# Minibinder design against a DUF1016 N-terminal domain-containing protein

The target was a DUF1016 N-terminal domain-containing protein from Dysosmobacter sp., possibly just one domain of it. Its site was a largely hydrophobic surface formed by helices and a connecting loop, with several charged residues alongside.

Target sequence: MKQQNIPCAAAQKGEAMNVKKAADYSVMYRKLTEILARNLSQMDEIYAIGKAVSHRPEKGAAVAAAEFLQTNLPDRTGFSPRNVRRMRDFYKVYENDKLLLRLAMKIGWTLNVVIVEAALARDERK

The starting design was a 72-residue minibinder that met the site with two helices.

Starting sequence: SEEEEEREAYRALRRLADYLLAYYERMRRKRKFRAIRRARRLFEQLRELMREELSEEHFEKLDRIIEERLRQ

Folding the sequences together gives this model.
Amino acid sequence: MKQQNIPCAAAQKGEAMNVKKAADYSVMYRKLTEILARNLSQMDEIYAIGKAVSHRPEKGAAVAAAEFLQTNLPDRTGFSPRNVRRMRDFYKVYENDKLLLRLAMKIGWTLNVVIVEAALARDERK
Amino acid sequence: SEEEEEREAYRALRRLADYLLAYYERMRRKRKFRAIRRARRLFEQLRELMREELSEEHFEKLDRIIEERLRQ
Repeated sequence: MKQQNIPCAAAQKGEAMNVKKAADYSVMYRKLTEILARNLSQMDEIYAIGKAVSHRPEKGAAVAAAEFLQTNLPDRTGFSPRNVRRMRDFYKVYENDKLLLRLAMKIGWTLNVVIVEAALARDERK
Repeated sequence: SEEEEEREAYRALRRLADYLLAYYERMRRKRKFRAIRRARRLFEQLRELMREELSEEHFEKLDRIIEERLRQ
């Protein structure tokens, strides 16, 4: 593998191999890196990741984000593409309702996966 | 105001309850017994949140709605 386009700077690794292959997800990756550095609670992290991924509406964004997270955090679980898509959906369901989000934050991820799926299934009928 | 905040909390929790009820009713029709059991546990978590956020009057109102739909 030729690492031509990589260099460089100290912490550049993430951009080297995926410069062109990533369809230019560099802004999303920078946001994900910042989120991980903040040491948020589980639910705050999920919301922030979902927000960062929602910046790119195409389906490939969740897959790219999942690969980035798995590569940079190989010892953590929960970053499958399916679960990252759920985080994006969680953000979308709650982004415009701060009280609902605060309440959702208290009930944890398992219940929110159920609620978000039910909410989006209802929206499919519009 | 404090009364307006209470009404907003009721409406928000009602939406969460409606989503979980819709899921429960769908899983019951499909006879998905694991999902039914999971939903009942999740209603217990929702009730705990309802006790924290709602007045006694609103808690009883929402709990009655949940109980009636769970019986159907």

All structures and binding outcomes here were predicted by computation, and none was measured. Each round mutated the baseline, meaning the best binder up to that point.

Round 1. Three mutations were made in the binder's first helix: alanine 9 to glycine, leucine 13 to alanine and tyrosine 19 to histidine. Ala9 had grazed target Leu99 and Leu103, Leu13 had rested on target Leu103, and Tyr19 on target Ile115 and Ala119. Predicted binding deteriorated, and the mutations were dropped. No reliable bound arrangement emerged. Lost hydrophobic surface and a helix-loosening glycine were both plausible causes, but could not be separated.

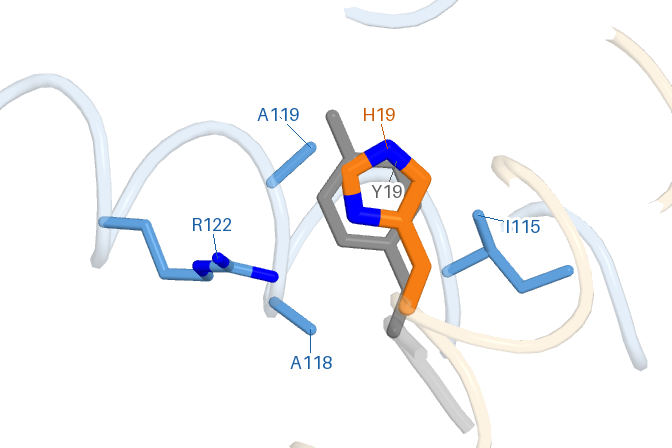
Tyrosine 19 to histidine, with the old side chain gray, the new one orange, and target Ile115, Ala118, Ala119 and Arg122 blue. Only one of the repeated predictions is pictured each time, with dashes for its possible hydrogen bonds; the text counts only contacts that most of the models share.

Round 2. Glutamate 52, which brushed target Lys106 from the binder's second helix, was changed to aspartate. Carrying this mutation, the binder was predicted to bind like the baseline, which stayed in place. The shorter Asp52 had no consistent target contact, suggesting that the original touch contributed little.

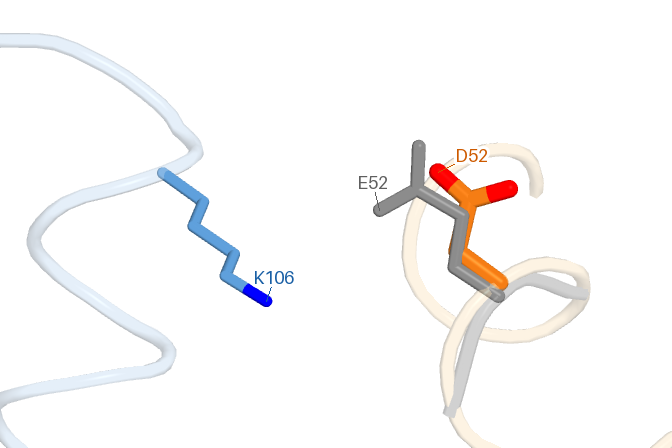
Glutamate 52 to aspartate, with target Lys106.

Round 3. Next came glutamate 52 to alanine, at the same position beside target Lys106. It did not appreciably change predicted binding and was not kept. Ala52 made no lasting contact either, so even the negative charge appeared dispensable.

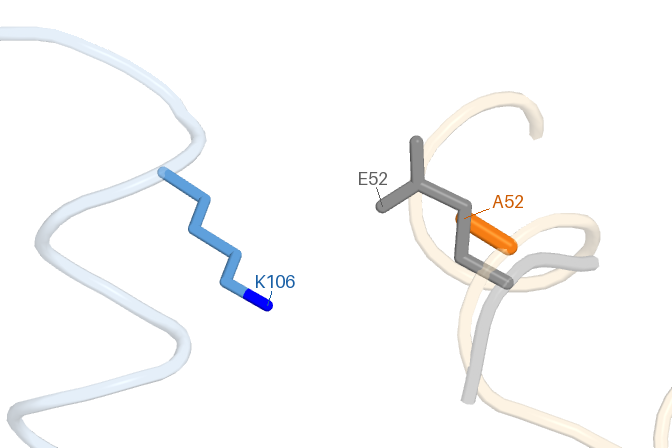
Glutamate 52 to alanine, with target Lys106.

Round 4. Glutamine 45, in the second helix and in faint contact with target Ile107 and Leu111, was changed to glutamate. The predicted outcome was a large improvement, and this became the baseline. Glu45 hydrogen-bonded to the backbone of Gly108 in the target's loop and lay against target Leu111. Binder Leu42 also gained target Thr110, while binder Leu16 lost target Tyr94. A carboxylate is a strong acceptor for a backbone NH, and probably anchored the helix to the loop.

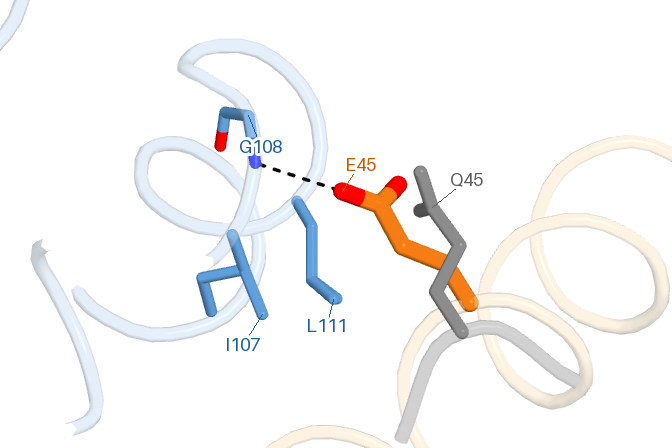
Glutamine 45 to glutamate, with target Ile107, Gly108 and Leu111.

Round 5. Tyrosine 19, then lying against target Ile115, Ala118 and Ala119, was changed to asparagine. The model indicated a stronger interface, and the mutation was carried forward. Asn19 retained target Ile115 and Ala119 and added a hydrogen bond to target Arg122. A compact amide seemed to suit this boundary between hydrophobic and charged surface.

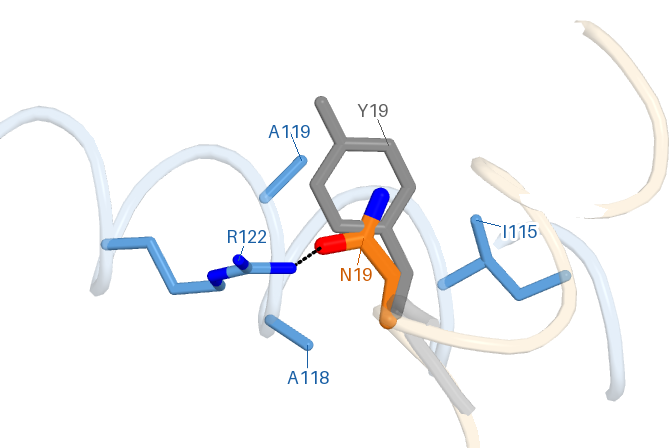
Tyrosine 19 to asparagine, with target Ile115, Ala118, Ala119 and Arg122.

Round 6. Leucine 16 to valine, leucine 46 to phenylalanine and glutamate 53 to methionine were combined. In the first helix, Leu16 had sat against target Leu100 and Ile115. In the second, Leu46 had grazed target Leu111, and Glu53 had contacted target Leu103 while forming salt bridges with target Arg102 and Lys106. The set left a much weaker predicted binder and was discarded. The model could not place it with confidence. Shorter reach at 16 or lost charge at 53 may have contributed, though neither was isolated here.

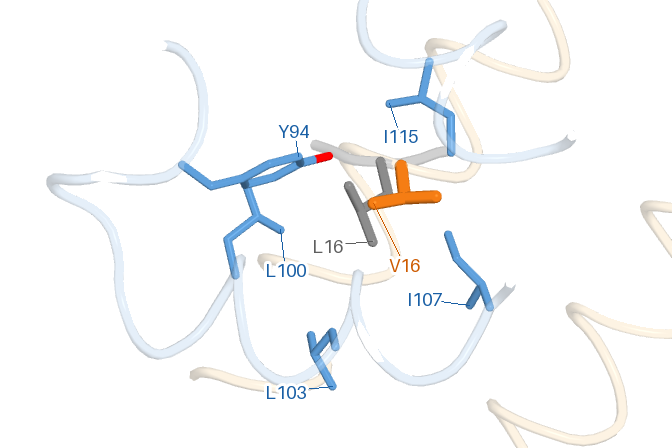
Leucine 16 to valine, with target Tyr94, Leu100, Leu103, Ile107 and Ile115.

Round 7. Aspartate 18, which just reached target Arg122 from the first helix, was changed to glutamate. Computed binding remained comparable, and the baseline stood. Glu18 also only skimmed that arginine, so the extra length apparently bought nothing.

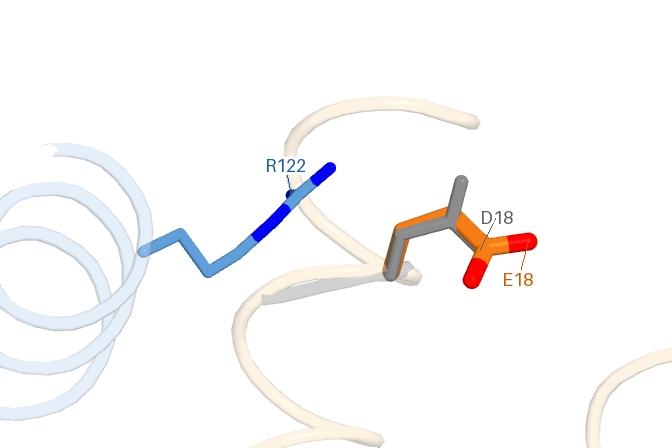
Aspartate 18 to glutamate, with target Arg122.

Round 8. Arginine 26, a first-helix residue without a persistent target contact, was changed to leucine. With this mutation the binder was expected to bind far worse than the baseline, and it was rejected. Leu26 had no stable target partner either, so the contacts did not explain the loss.

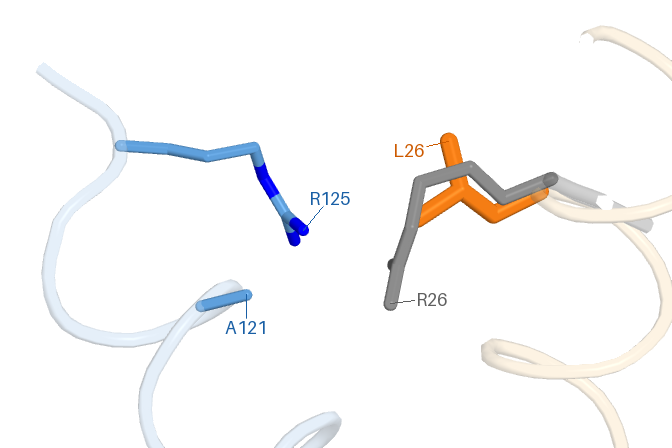
Arginine 26 to leucine, with target Ala121 and Arg125.

Round 9. This round concerned glutamate 53 to leucine. Glu53 had paired with target Arg102 and Lys106 and leaned on target Leu103. The mutation badly hurt predicted binding and was dropped. No dependable complex was obtained. A bulky nonpolar group may have fitted poorly beside the positive charges, or this baseline may have relied on the salt bridges.

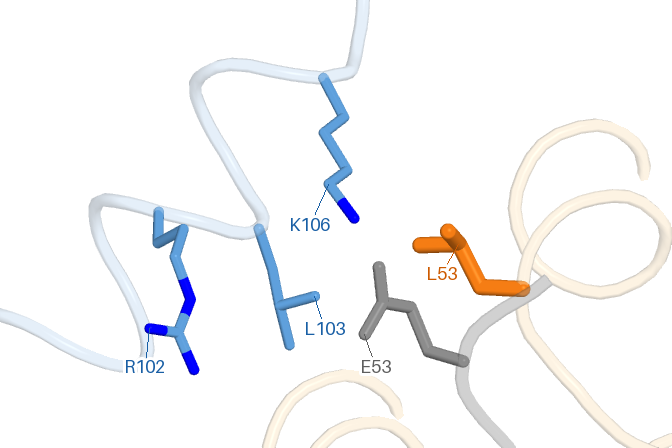
Glutamate 53 to leucine, with target Arg102, Leu103 and Lys106.

Round 10. Arginine 15 to tryptophan and tyrosine 23 to tryptophan, in the first helix, accompanied leucine 42 to phenylalanine in the second. Arg15 had formed a salt bridge with target Asp97, Tyr23 had touched target Val114, and Leu42 had covered target Thr110, Leu111 and Val114. The modelled outcome for target engagement was an improvement, and all three entered the baseline. Trp15 traded the salt bridge for contact with target Val93, Tyr94, Leu100, Ile115 and Ala119, while Trp23 and Phe42 kept their predecessors' partners. Binder Asn19 gained a hydrogen bond to the backbone of target Ala119, but binder Leu13 lost target Leu103 and binder Glu53 lost target Arg102. Larger aromatic groups probably covered the hydrophobic surface more fully, although no single mutation could be credited.

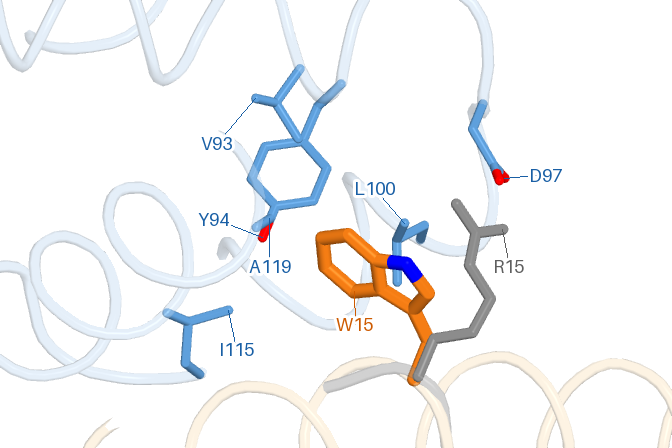
Arginine 15 to tryptophan, with target Val93, Tyr94, Asp97, Leu100, Ile115 and Ala119.

Round 11. Phenylalanine 42, resting on target Thr110, Leu111 and Val114, was changed to tyrosine. The model found the interface about as strong as before, and Phe42 stayed. Tyr42 held the same partners, and binder Glu53 regained its salt bridge with target Arg102. The ring likely did the work, with the hydroxyl merely tolerated.

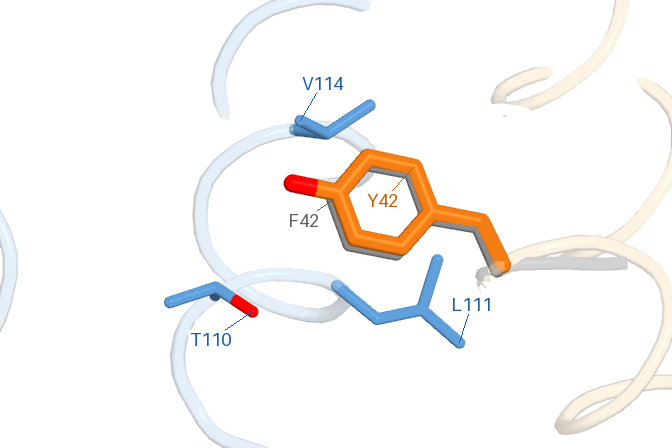
Phenylalanine 42 to tyrosine, with target Thr110, Leu111 and Val114.

Round 12. The mutations were asparagine 19 to methionine, leucine 20 to methionine and glutamate 45 to histidine. Asn19 had hydrogen-bonded to target Ala119 and Arg122, and Glu45 to target Gly108, while Leu20 and Glu45 both touched target Leu111. The combination left a weaker binder in the prediction and was not adopted. Met19 lay against target Ile115, Ala118, Ala119 and Arg122, and Met20 against target Leu111 and Ile115, but His45 found no regular partner. Among other shifts, binder Arg26 paired with target Glu117 and binder Phe42 lost target Val114. The added contacts seemingly failed to make up for the missing hydrogen bonds.

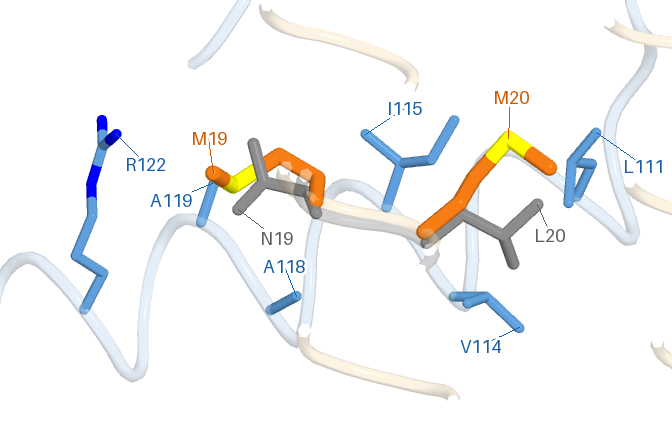
Asparagine 19 to methionine and leucine 20 to methionine, with target Leu111, Val114, Ile115, Ala118, Ala119 and Arg122.

Round 13. Leucine 16 to valine came with phenylalanine 42 to isoleucine and glutamate 45 to glutamine. Leu16 had contacted target Leu100 and Ile115, Phe42 target Thr110, Leu111 and Val114, and Glu45 target Gly108 and Leu111. Predicted binding deteriorated sharply, so the baseline was retained. Val16 kept only target Ile115, while Ile42 and Gln45 kept only target Leu111. Thinner packing at these positions and loss of the loop hydrogen bond were likely causes, in unknown proportions.

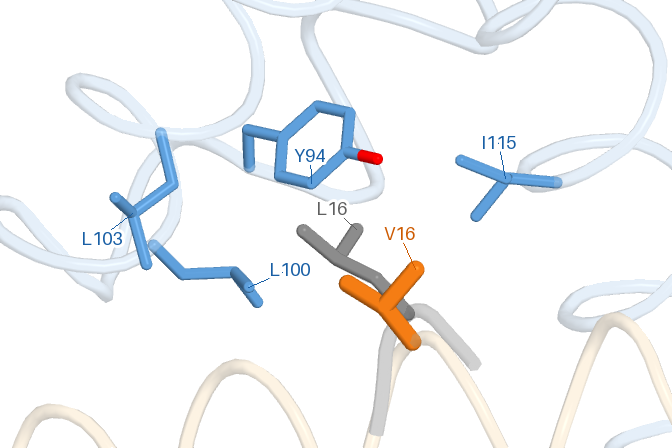
Leucine 16 to valine, with target Tyr94, Leu100, Leu103 and Ile115.

Round 14. Leucine 46, in marginal contact with target Leu111, was changed to phenylalanine alone. Carrying it, the binder was modelled as binding like the baseline, and Leu46 remained. Phe46 still only grazed that target leucine, although some first-helix contacts shifted. Position 46 looked peripheral, and unlikely to explain round 6 by itself.

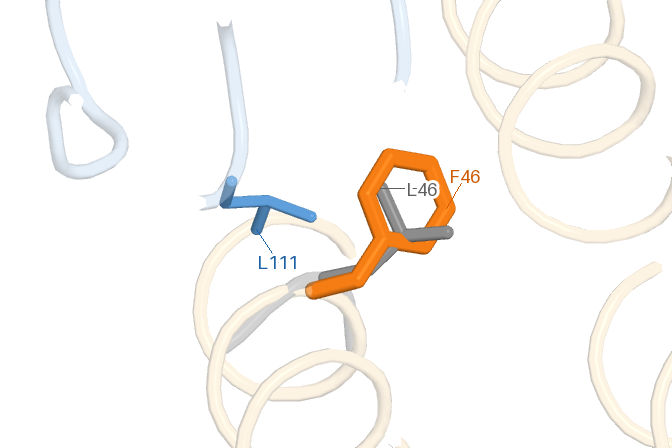
Leucine 46 to phenylalanine, with target Leu111.

Round 15. Next were alanine 12 to lysine, leucine 46 to isoleucine and glutamate 52 to phenylalanine. Ala12, in the first helix, had sat on target Leu100, Leu46 had brushed target Leu111, and Glu52 had by then formed a salt bridge with target Lys106. Together they made little difference to predicted binding and were not kept. Lys12 paired with target Asp97 and lay along target Leu99, Leu100 and Leu103. Ile46 settled against target Leu111, while Phe52 hardly reached target Lys106. Gains and losses may have cancelled, or each may have been small.

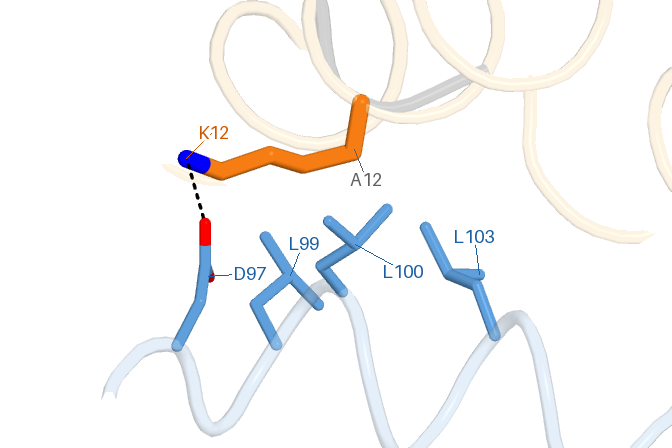
Alanine 12 to lysine, with target Asp97, Leu99, Leu100 and Leu103.

Round 16. Glutamate 8, which skimmed target Leu99 from the first helix, was changed to glutamine. The computed outcome was essentially no change, and the baseline stood. Gln8 made the same faint contact, so charge seemed unimportant there. The salt bridge from binder Glu52 to target Lys106 disappeared at no evident cost.

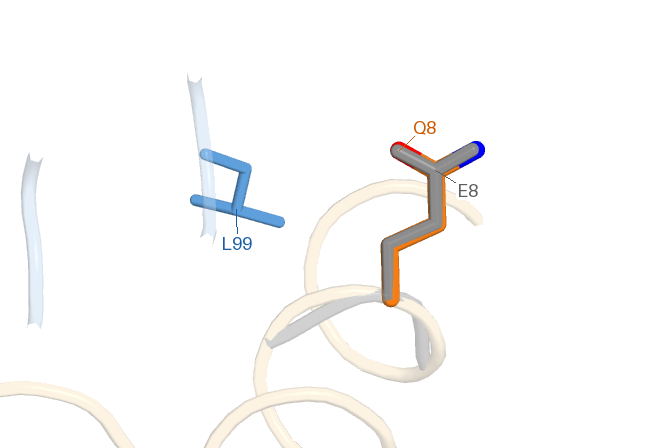
Glutamate 8 to glutamine, with target Leu99.

Round 17. Phenylalanine 42, spanning target Thr110, Leu111 and Val114, was changed to isoleucine alone. The model indicated a weaker interface, and the mutation was rejected. Ile42 reached only target Leu111 and, among other rearrangements, binder Glu45 lost its hydrogen bond to target Gly108. The smaller, beta-branched side chain probably could not span the patch, and may have altered how the helix met the loop.

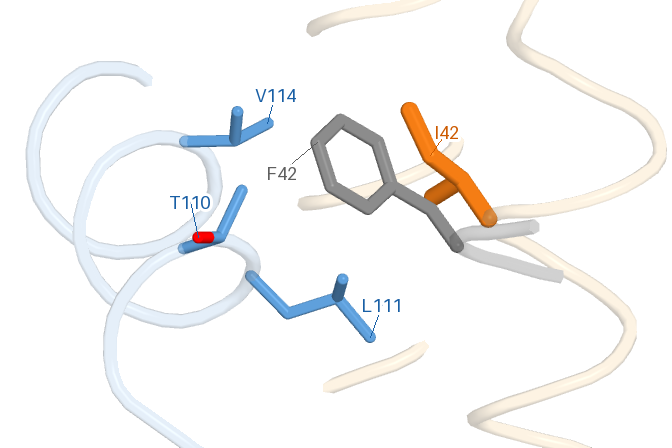
Phenylalanine 42 to isoleucine, with target Thr110, Leu111 and Val114.

Round 18. Glutamate 53, which touched target Leu103 and paired with target Lys106, was changed to alanine. This left an about equally good predicted binder, and Glu53 was retained. Ala53 merely grazed target Leu103, so the salt bridge appeared dispensable in this baseline. The contrast with round 9 could have reflected leucine's bulk, or an interface less dependent on this position after round 10.

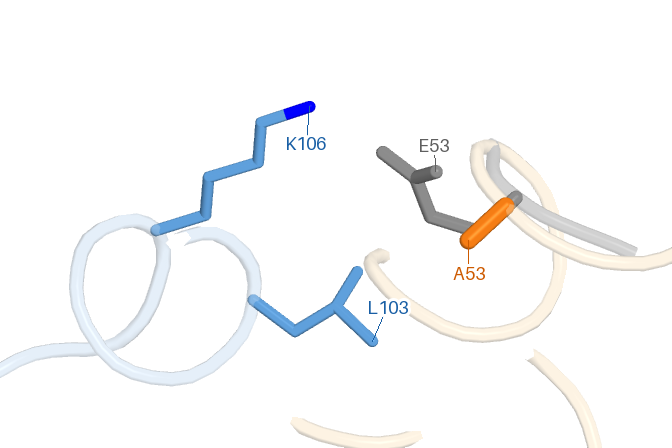
Glutamate 53 to alanine, with target Leu103 and Lys106.

Round 19. Tryptophan 15, lying across target Val93, Tyr94, Leu100, Ile115 and Ala119, was changed to tyrosine. Predicted binding remained comparable, and Trp15 stayed. Tyr15 contacted only target Leu100, suggesting that tryptophan's broad footprint was not essential.

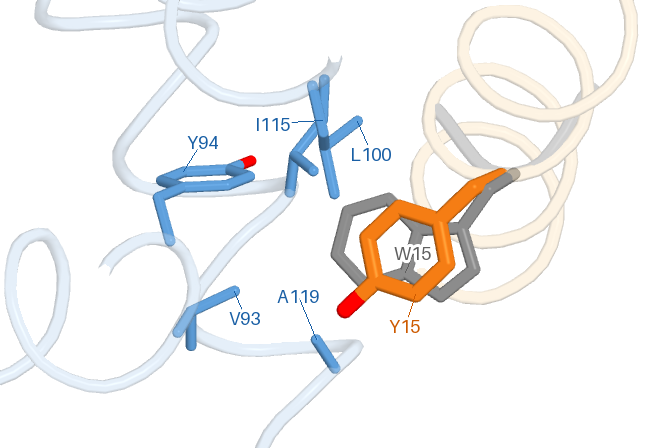
Tryptophan 15 to tyrosine, with target Val93, Tyr94, Leu100, Ile115 and Ala119.

The best design overall was the baseline from round 10, predicted to bind far better than the start, with a confidently modelled interface. It carried arginine 15 to tryptophan, tyrosine 19 to asparagine, tyrosine 23 to tryptophan, leucine 42 to phenylalanine and glutamine 45 to glutamate.

Final sequence: SEEEEEREAYRALRWLADNLLAWYERMRRKRKFRAIRRARRFFEELRELMREELSEEHFEKLDRIIEERLRQ

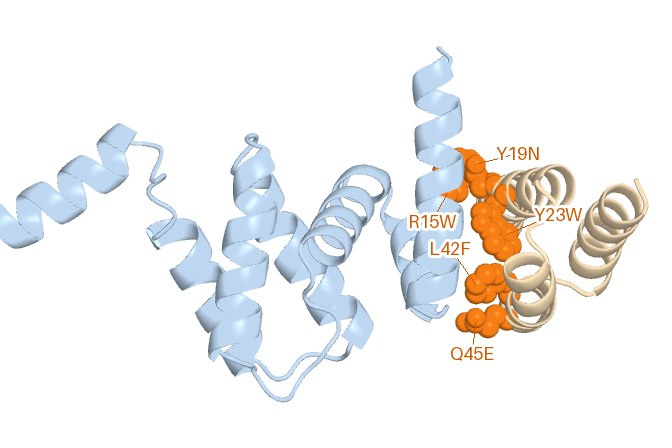
The final complex, with the target pale blue, the binder pale orange, and side chains that differ from the start as orange spheres.

The predictions favored a hydrophobic binder face secured by well-placed hydrogen bonds. The clearest preferences were glutamate at binder position 45 for the backbone of target Gly108, asparagine at 19 for target Ala119 and Arg122, and phenylalanine or tyrosine at 42 over target Thr110, Leu111 and Val114. Tryptophan or tyrosine served at 15. Binder Leu16, Leu20, Trp23 and Leu49 filled out the face, though none was tested alone. Binder positions 8, 18, 46 and 52 tolerated substitution, and extra salt bridges brought no clear predicted gain. The predictions argued against isoleucine at 42, leucine in place of Arg26, and leucine at 53, although alanine was tolerated there in a later baseline. They also disfavored combinations that trimmed Leu13 or Leu16, or gave up the hydrogen bonds at 19 and 45.